Designing a nanobody against a bacterial oxidative damage protection protein

The target, an oxidative damage protection protein, has the sequence: MATLKCSRCGQEREAVTNVAFYTGDVKDKLMANACQVCWDEWIKMQIMIINEYRLNLMDPKTDEFLNKQVLAFFNLDGGAKQASVDYVPPEGAE

The starting binder is a 120-residue nanobody (VHH): QVQLQESGGGLVQAGGSLRLSCAASGSIFIIMAMGWYRQAPGKQRELVAAITSFGRTDYANSVKGRFTISRDNAANTVYLQMNSLKPEDTAVYYCNVEVLDDRYGQLSYWGQGTQVTVSS

Co-folded model of the target and the binder:
Amino acid sequence: MATLKCSRCGQEREAVTNVAFYTGDVKDKLMANACQVCWDEWIKMQIMIINEYRLNLMDPKTDEFLNKQVLAFFNLDGGAKQASVDYVPPEGAE
Amino acid sequence: QVQLQESGGGLVQAGGSLRLSCAASGSIFIIMAMGWYRQAPGKQRELVAAITSFGRTDYANSVKGRFTISRDNAANTVYLQMNSLKPEDTAVYYCNVEVLDDRYGQLSYWGQGTQVTVSS
Repeated sequence: MATLKCSRCGQEREAVTNVAFYTGDVKDKLMANACQVCWDEWIKMQIMIINEYRLNLMDPKTDEFLNKQVLAFFNLDGGAKQASVDYVPPEGAE
Repeated sequence: QVQLQESGGGLVQAGGSLRLSCAASGSIFIIMAMGWYRQAPGKQRELVAAITSFGRTDYANSVKGRFTISRDNAANTVYLQMNSLKPEDTAVYYCNVEVLDDRYGQLSYWGQGTQVTVSS
């Protein structure tokens, strides 16, 4: 029942408790900054991205791509400019 | 539905080894991660080890260097090799599978639990 100020929505809400698809530094950042409500929104977006682009979940380039996308979704990507969000599907790997 | 079948627990002396296994079966799913949690009496369930579909692993600090998680993707089976066991590793160990479902999002499945007891 820990709460935090969510890096995406800015509201004080219950923190996400399980980011099972992410490990290491990405997991640590998400656990410290993401609320459960925004995490559920990310999961819906992640499903859409995987299905629309038919991503190979055994491919390390998919892993790298999803790590970047989730950090951007939560404004945790070090201040990268968000002029627009363009996805370029990996053609086998990007 | 995903069904989980766990095996490999039991009683072992300190310094010994055990290998847990957990096989997932059922409807076609995107299995994103598999792993093991444990719960000792009076304590909260804690992550022991997890492995993602990408092969990345995550370990609790207390088990690093002693436990190794691995996965057989063809069999949807996860293994936990537990070496150099200590009395503080005594707990019920639960298999966990995290799936991504088009309708329900992130779903967690849990095994029934297997007792691991490490005596001195």

Residues are numbered sequentially along each chain, not by an antibody scheme. All structures and binding effects here are computed rather than measured, and may be mistaken.

The nanobody sits across target loops and helices. In CDR1, I30, M32 and A33 rest on target L57, F21 and A20, respectively. In CDR2, T52 meets target F21, S53 hydrogen-bonds to the backbone of target L57, and F54 lies against target L57, T62 and D63. Binder R56 and D58 form salt bridges with target D63 and K27, while framework N73 touches target M58. From CDR3, E98 and Q106 reach target N18, and L100 covers target I43 and I47.

Each mutant is built from, and compared with, the best design so far, called the reference. Mutations always refer to the binder.

Mutant 1. The E98N mutant is predicted to bind the target worse. In CDR3, E98 hydrogen-bonds to target N18; with asparagine, no reliable binding arrangement emerges. The shorter, neutral side chain may be unable to supply the same bond.

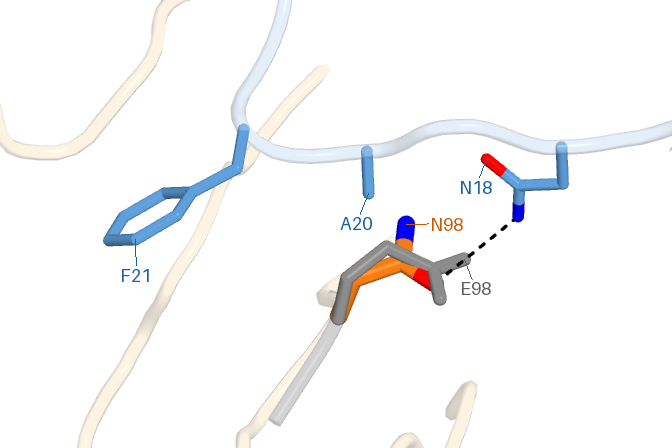
E98N near target N18, A20 and F21, with the old side chain gray, the new one orange and target residues blue. These views use one predicted model apiece and draw its polar contacts as dashes; some don't hold up in repeat predictions, and the text doesn't count them.

Mutant 2. Against the reference, I30V roughly ties on predicted affinity. Both side chains rest on target L57, so the extra carbon of isoleucine seems to add little at this CDR1 position. The reference keeps I30.

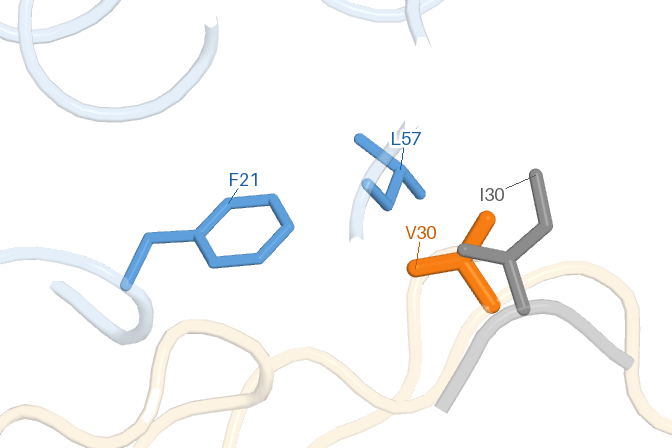
I30V with target F21 and L57.

Mutant 3. Introducing E98I is expected to lower binding sharply. An isoleucine side chain cannot hydrogen-bond to target N18, and the complex becomes uncertain. A branched hydrocarbon probably suits this polar partner even less than asparagine does.

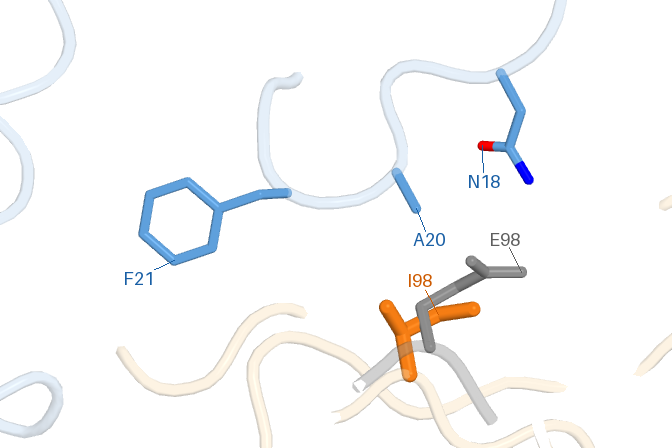
E98I with target N18, A20 and F21.

Mutant 4. With L100W, the nanobody is predicted to bind far worse. In CDR3, leucine lies against the target's helical I43 and I47, whereas the mutant has no dependable placement. Tryptophan is also hydrophobic, so its bulk and rigid shape are the likelier problem.

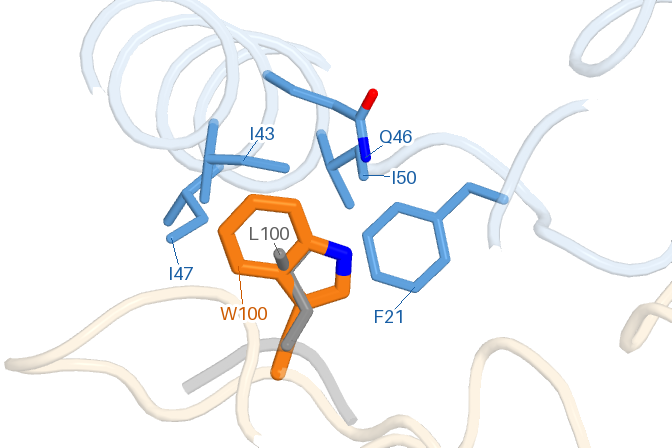
L100W laid onto the earlier pose, with target F21, I43, Q46, I47 and I50.

Mutant 5. The pair M32L and E98D loses heavily on predicted affinity. M32 normally contacts target F21 and E98 bonds to target N18, but the mutant's contacts cannot be trusted. Leucine branches where methionine is flexible, and aspartate keeps the charge with less reach. Either change, or both, could be responsible.

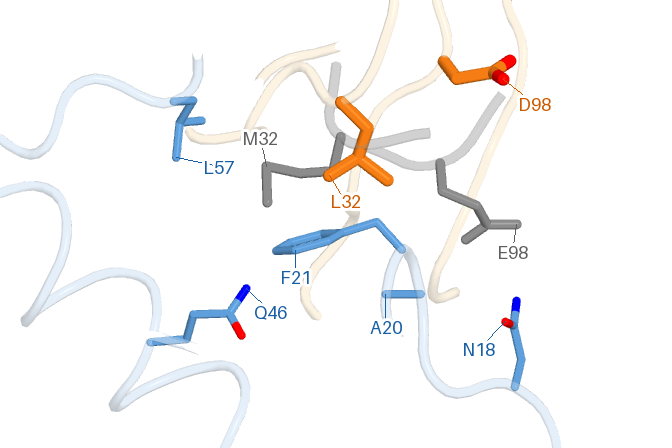
M32L and E98D with target N18, A20, F21, Q46 and L57.

Mutant 6. Introducing F54Y with G105L is expected to weaken binding greatly. F54 nestles against target L57, T62 and D63, while G105 in CDR3 only grazes target I43 and I47. Both mutations add atoms at the interface, and no convincing complex results. Crowding is plausible, but this mutant cannot tell us where.

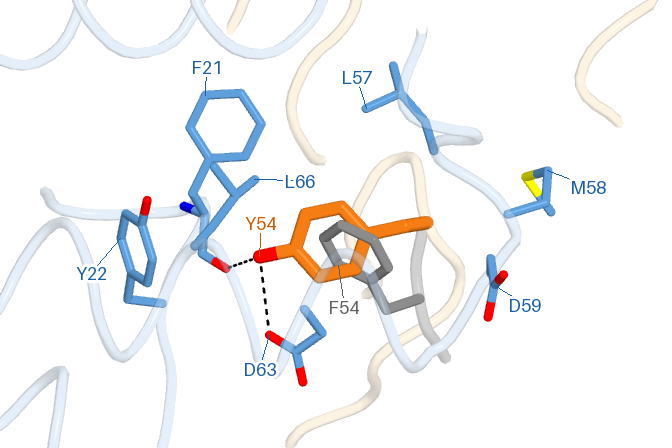
F54Y with target F21, Y22, L57, M58, D59, D63 and L66.

Mutant 7. For A33Y, the prediction is weaker binding. The alanine methyl sits against target A20, and tyrosine leaves the binding geometry unresolved. Two alanines in contact imply a close approach, probably with little room for a ring.

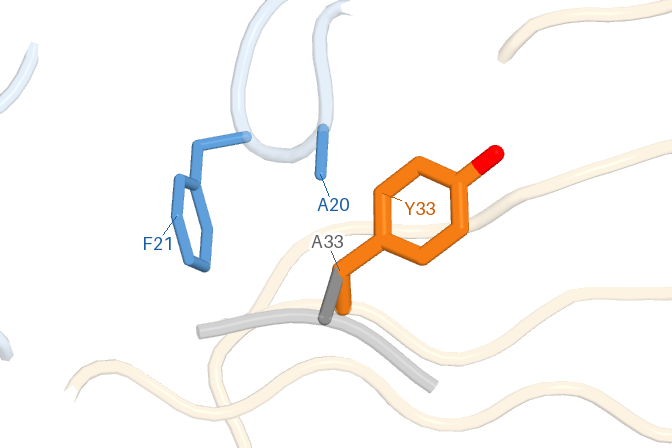
A33Y with target A20 and F21.

Mutant 8. Against the reference, Q106K loses badly on computed affinity. This CDR3 glutamine hydrogen-bonds to target W39 and the backbone of target N18, and leans on target I43. The lysine mutant finds no clear placement. An amide both donates and accepts hydrogen bonds, whereas charged lysine only donates, which may explain the loss.

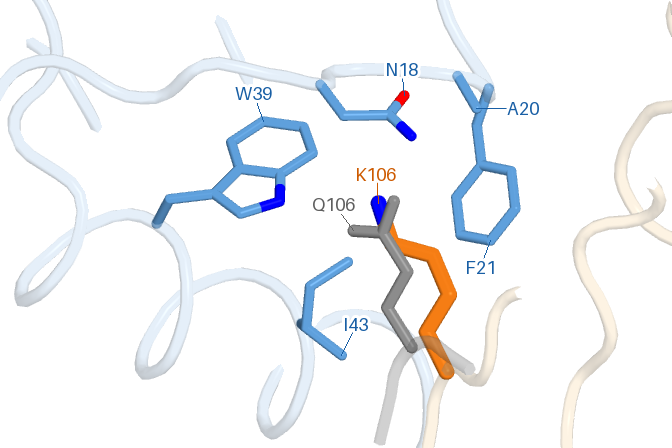
Q106K laid onto the earlier pose, with target N18, A20, F21, W39 and I43.

Mutant 9. Combining M32L and F54Y is predicted to lower binding steeply. The original residues cover target F21 and the patch around target L57, and the mutant yields no trustworthy complex. Each mutation has now appeared in two unfavorable pairs, which raises suspicion but isolates neither.

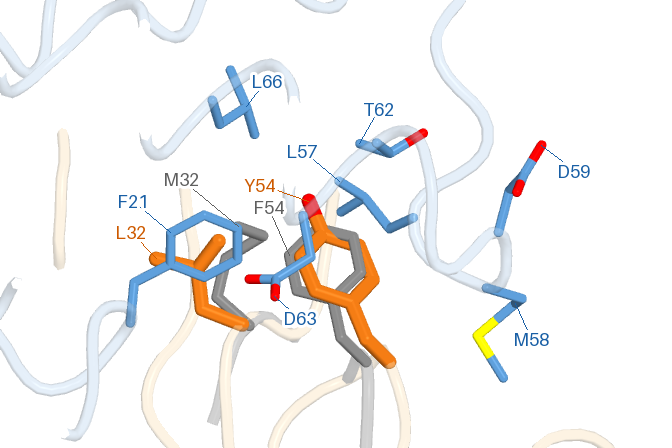
F54Y and M32L with target F21, L57, M58, D59, T62, D63 and L66.

Mutant 10. The mutant carrying E98L and Q106K is modelled as binding much worse. It replaces both CDR3 partners of target N18, and its position on the target is uncertain. Q106K is damaging enough alone, so we learn little about the leucine.

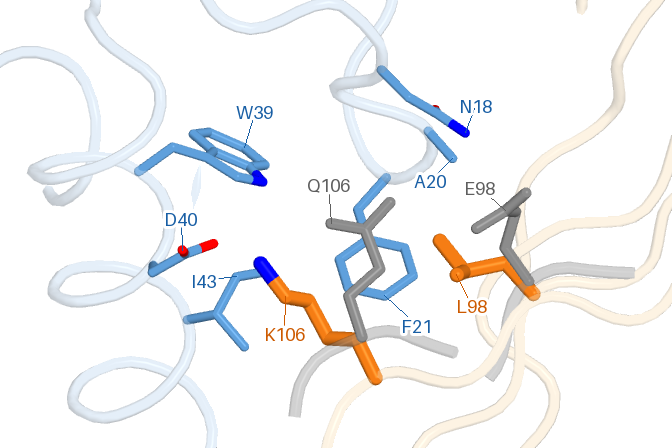
Q106K and E98L laid onto the earlier pose, with target N18, A20, F21, W39, D40 and I43.

Mutant 11. Q106M falls far behind the reference in predicted affinity, again without a reliable complex. Methionine is near glutamine in size and uncharged, but cannot reproduce its hydrogen bonds to target N18 and W39. Together with lysine, this suggests that the amide itself matters.

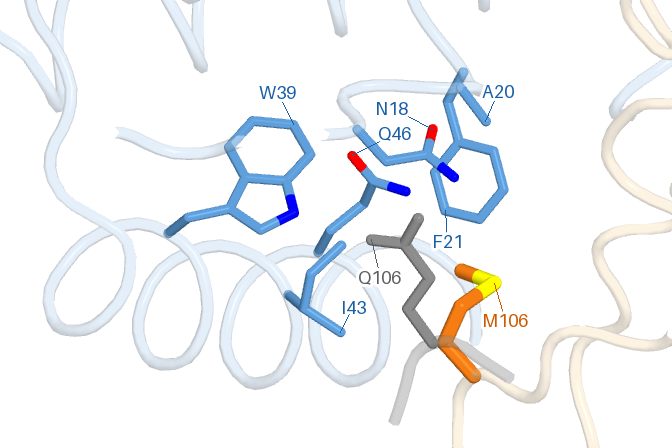
Q106M laid onto the earlier pose, with target N18, A20, F21, W39, I43 and Q46.

Mutant 12. Introducing F29D is expected to raise binding. Neither residue at this CDR1 position makes lasting contact with the target, so the contacts do not explain the gain. An effect on the loop's shape is possible. This mutant becomes the reference.

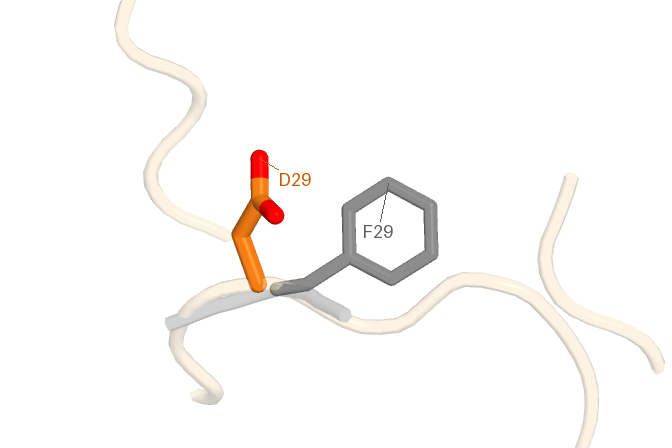
F29D, with no target residue close enough to be drawn.

Mutant 13. The R56K mutant is predicted to bind better. Lysine in CDR2 keeps arginine's salt bridge and packing with target D63 but gives up the contact with target T23. Meanwhile, binder F54 gains contact with target M58. The smaller charged group may let the loop settle more closely. K56 joins D29 in the reference.

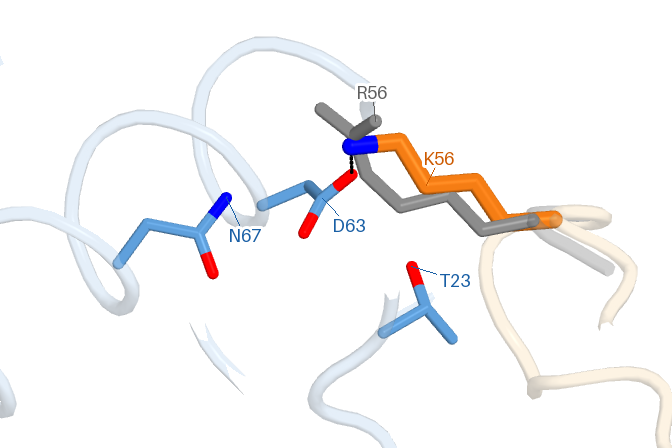
R56K with target T23, D63 and N67.

Mutant 14. Against this reference, K56M loses on predicted affinity. The salt bridge to target D63 disappears, and methionine merely brushes target T23 and D63. Since its length is similar to that of lysine, the missing positive charge is the likely cause.

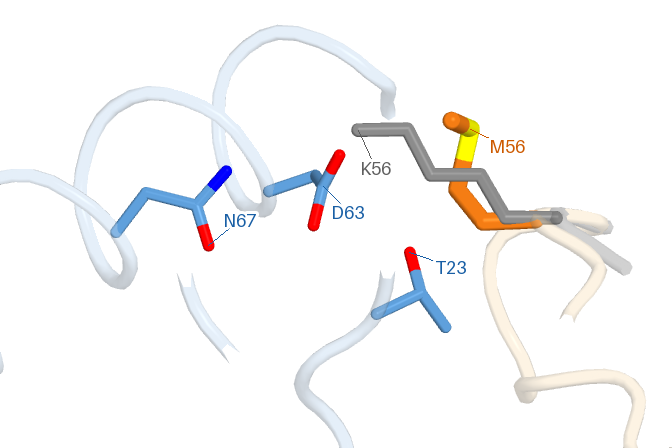
K56M with target T23, D63 and N67.

Mutant 15. Introducing G105N is expected to reduce binding severely. Glycine lies just within reach of target I43 and I47, and with asparagine no credible complex forms. There may be no room for a side chain, or CDR3 may need backbone angles that favor glycine. Either reading also fits the earlier pair containing G105L.

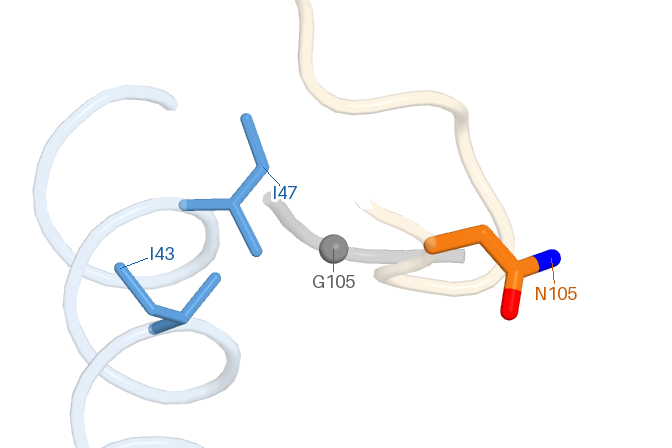
G105N with target I43 and I47.

Mutant 16. With I30S and D102N together, the nanobody is predicted to bind better. Serine gives up the steady contact that I30 has with target L57. In CDR3, D102 only skims target I47 and N51, whereas N102 settles against I47. A neutral amide may be easier to place beside a hydrophobic residue than a carboxylate, though this mutant cannot divide the credit. Both mutations enter the reference.

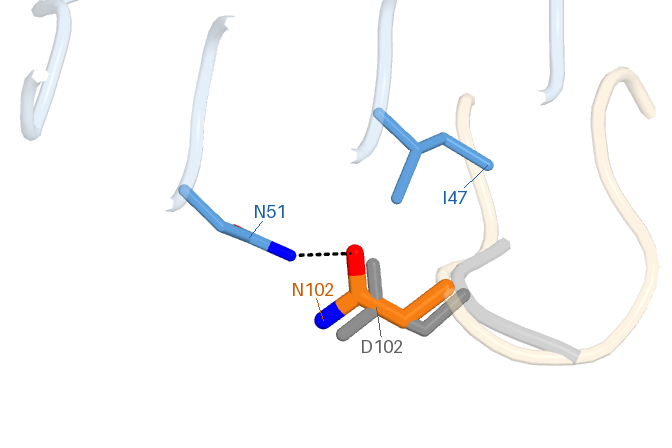
D102N with target I47 and N51.

Mutant 17. The combination of M32L and Q106K loses heavily on modelled affinity, and the nanobody sits differently. Position 32 moves from target A20 and F21 to L57. Position 106 leaves target N18, W39 and I43; lysine instead touches target F21 and L57, makes a backbone hydrogen bond with target Q46 and forms a salt bridge with target D63. These new contacts apparently do not make up for the original arrangement.

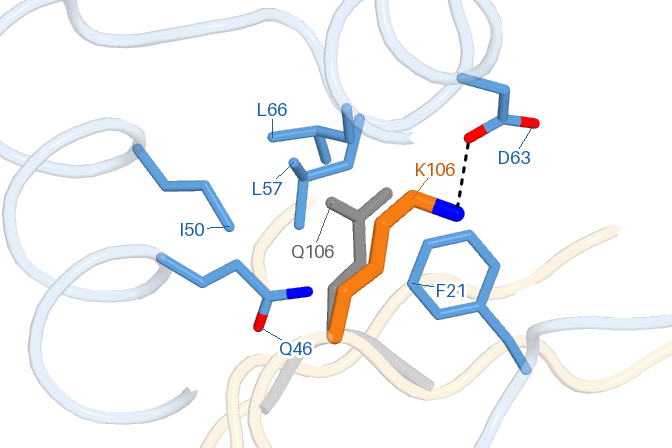
Q106K with the old binder laid onto the new pose, showing target F21, Q46, I50, L57, D63 and L66.

Mutant 18. Introducing S30V is predicted to lower binding. Valine restores contact with target L57, and binder L100 gains contact with target I43, but binder S53 no longer presses against L57. A hydrophobic residue at position 30 may compete with CDR2 for that leucine. Because valine earlier matched isoleucine, this also hints that serine contributes to the gain in mutant 16.

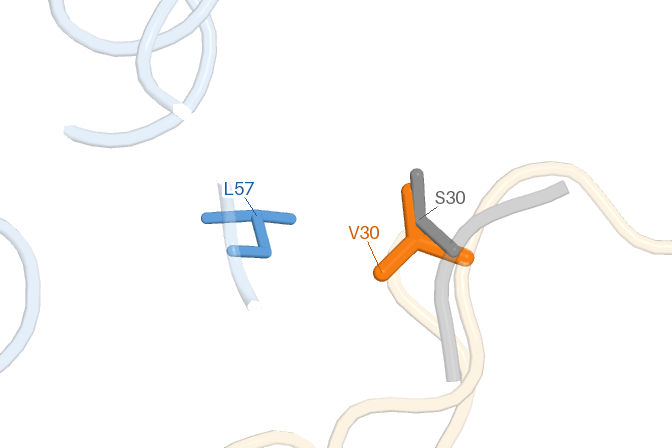
S30V with target L57.

Mutant 19. On its own, F54Y is predicted to bind far worse. In the reference, F54 is surrounded by target F21, L57, M58, D59, T62 and D63; with tyrosine, the complex is uncertain. The added hydroxyl probably crowds this site or is buried without a partner. This mutation could by itself account for the losses in mutants 6 and 9.

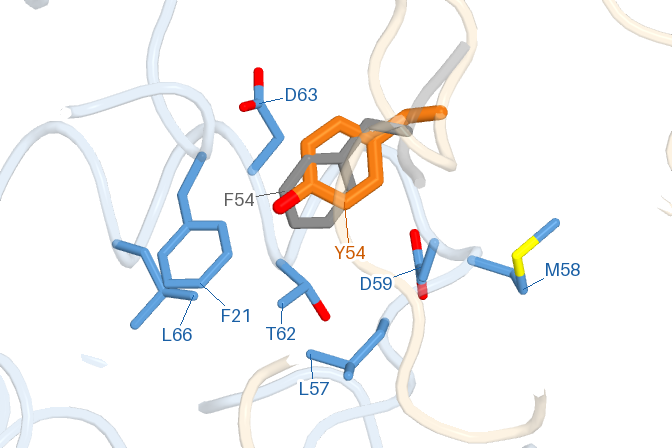
F54Y with target F21, L57, M58, D59, T62, D63 and L66.

The best design overall is mutant 16, which carries F29D, I30S, R56K and D102N. It is predicted to bind far better than the starting nanobody, with a confidently modelled interface.

Its sequence is: QVQLQESGGGLVQAGGSLRLSCAASGSIDSIMAMGWYRQAPGKQRELVAAITSFGKTDYANSVKGRFTISRDNAANTVYLQMNSLKPEDTAVYYCNVEVLDNRYGQLSYWGQGTQVTVSS

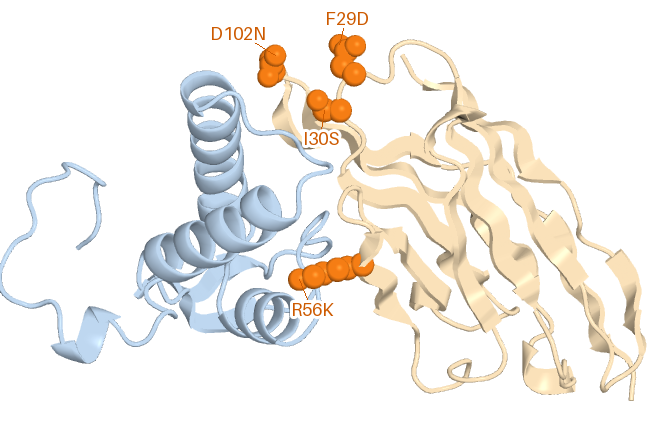
The final complex, with the target pale blue, the binder pale orange and side chains that differ from the start as orange spheres.

What does this target want from a binder? Around target N18, the predictions favor precise polar partners: glutamate at binder position 98, and glutamine at 106, which also bonds to target W39. Framework Y37 adds another hydrogen bond to N18. Around target F21 and L57, they favor phenylalanine at 54, supported by M32, T52 and S53, although methionine is never changed alone. Target D63 prefers a positive charge at 56, lysine over arginine, while binder D58 pairs with target K27. Beside target I43 and I47, the favored design has leucine at 100, glycine at 105 and asparagine at 102.

In CDR1, the predictions favor aspartate at 29 and serine at 30, though neither steadily touches the target. They argue against added bulk at 33, 100 and 105, a hydroxyl on the ring at 54, a neutral residue at 56, and replacements that disturb the hydrogen bonds at 98 and 106.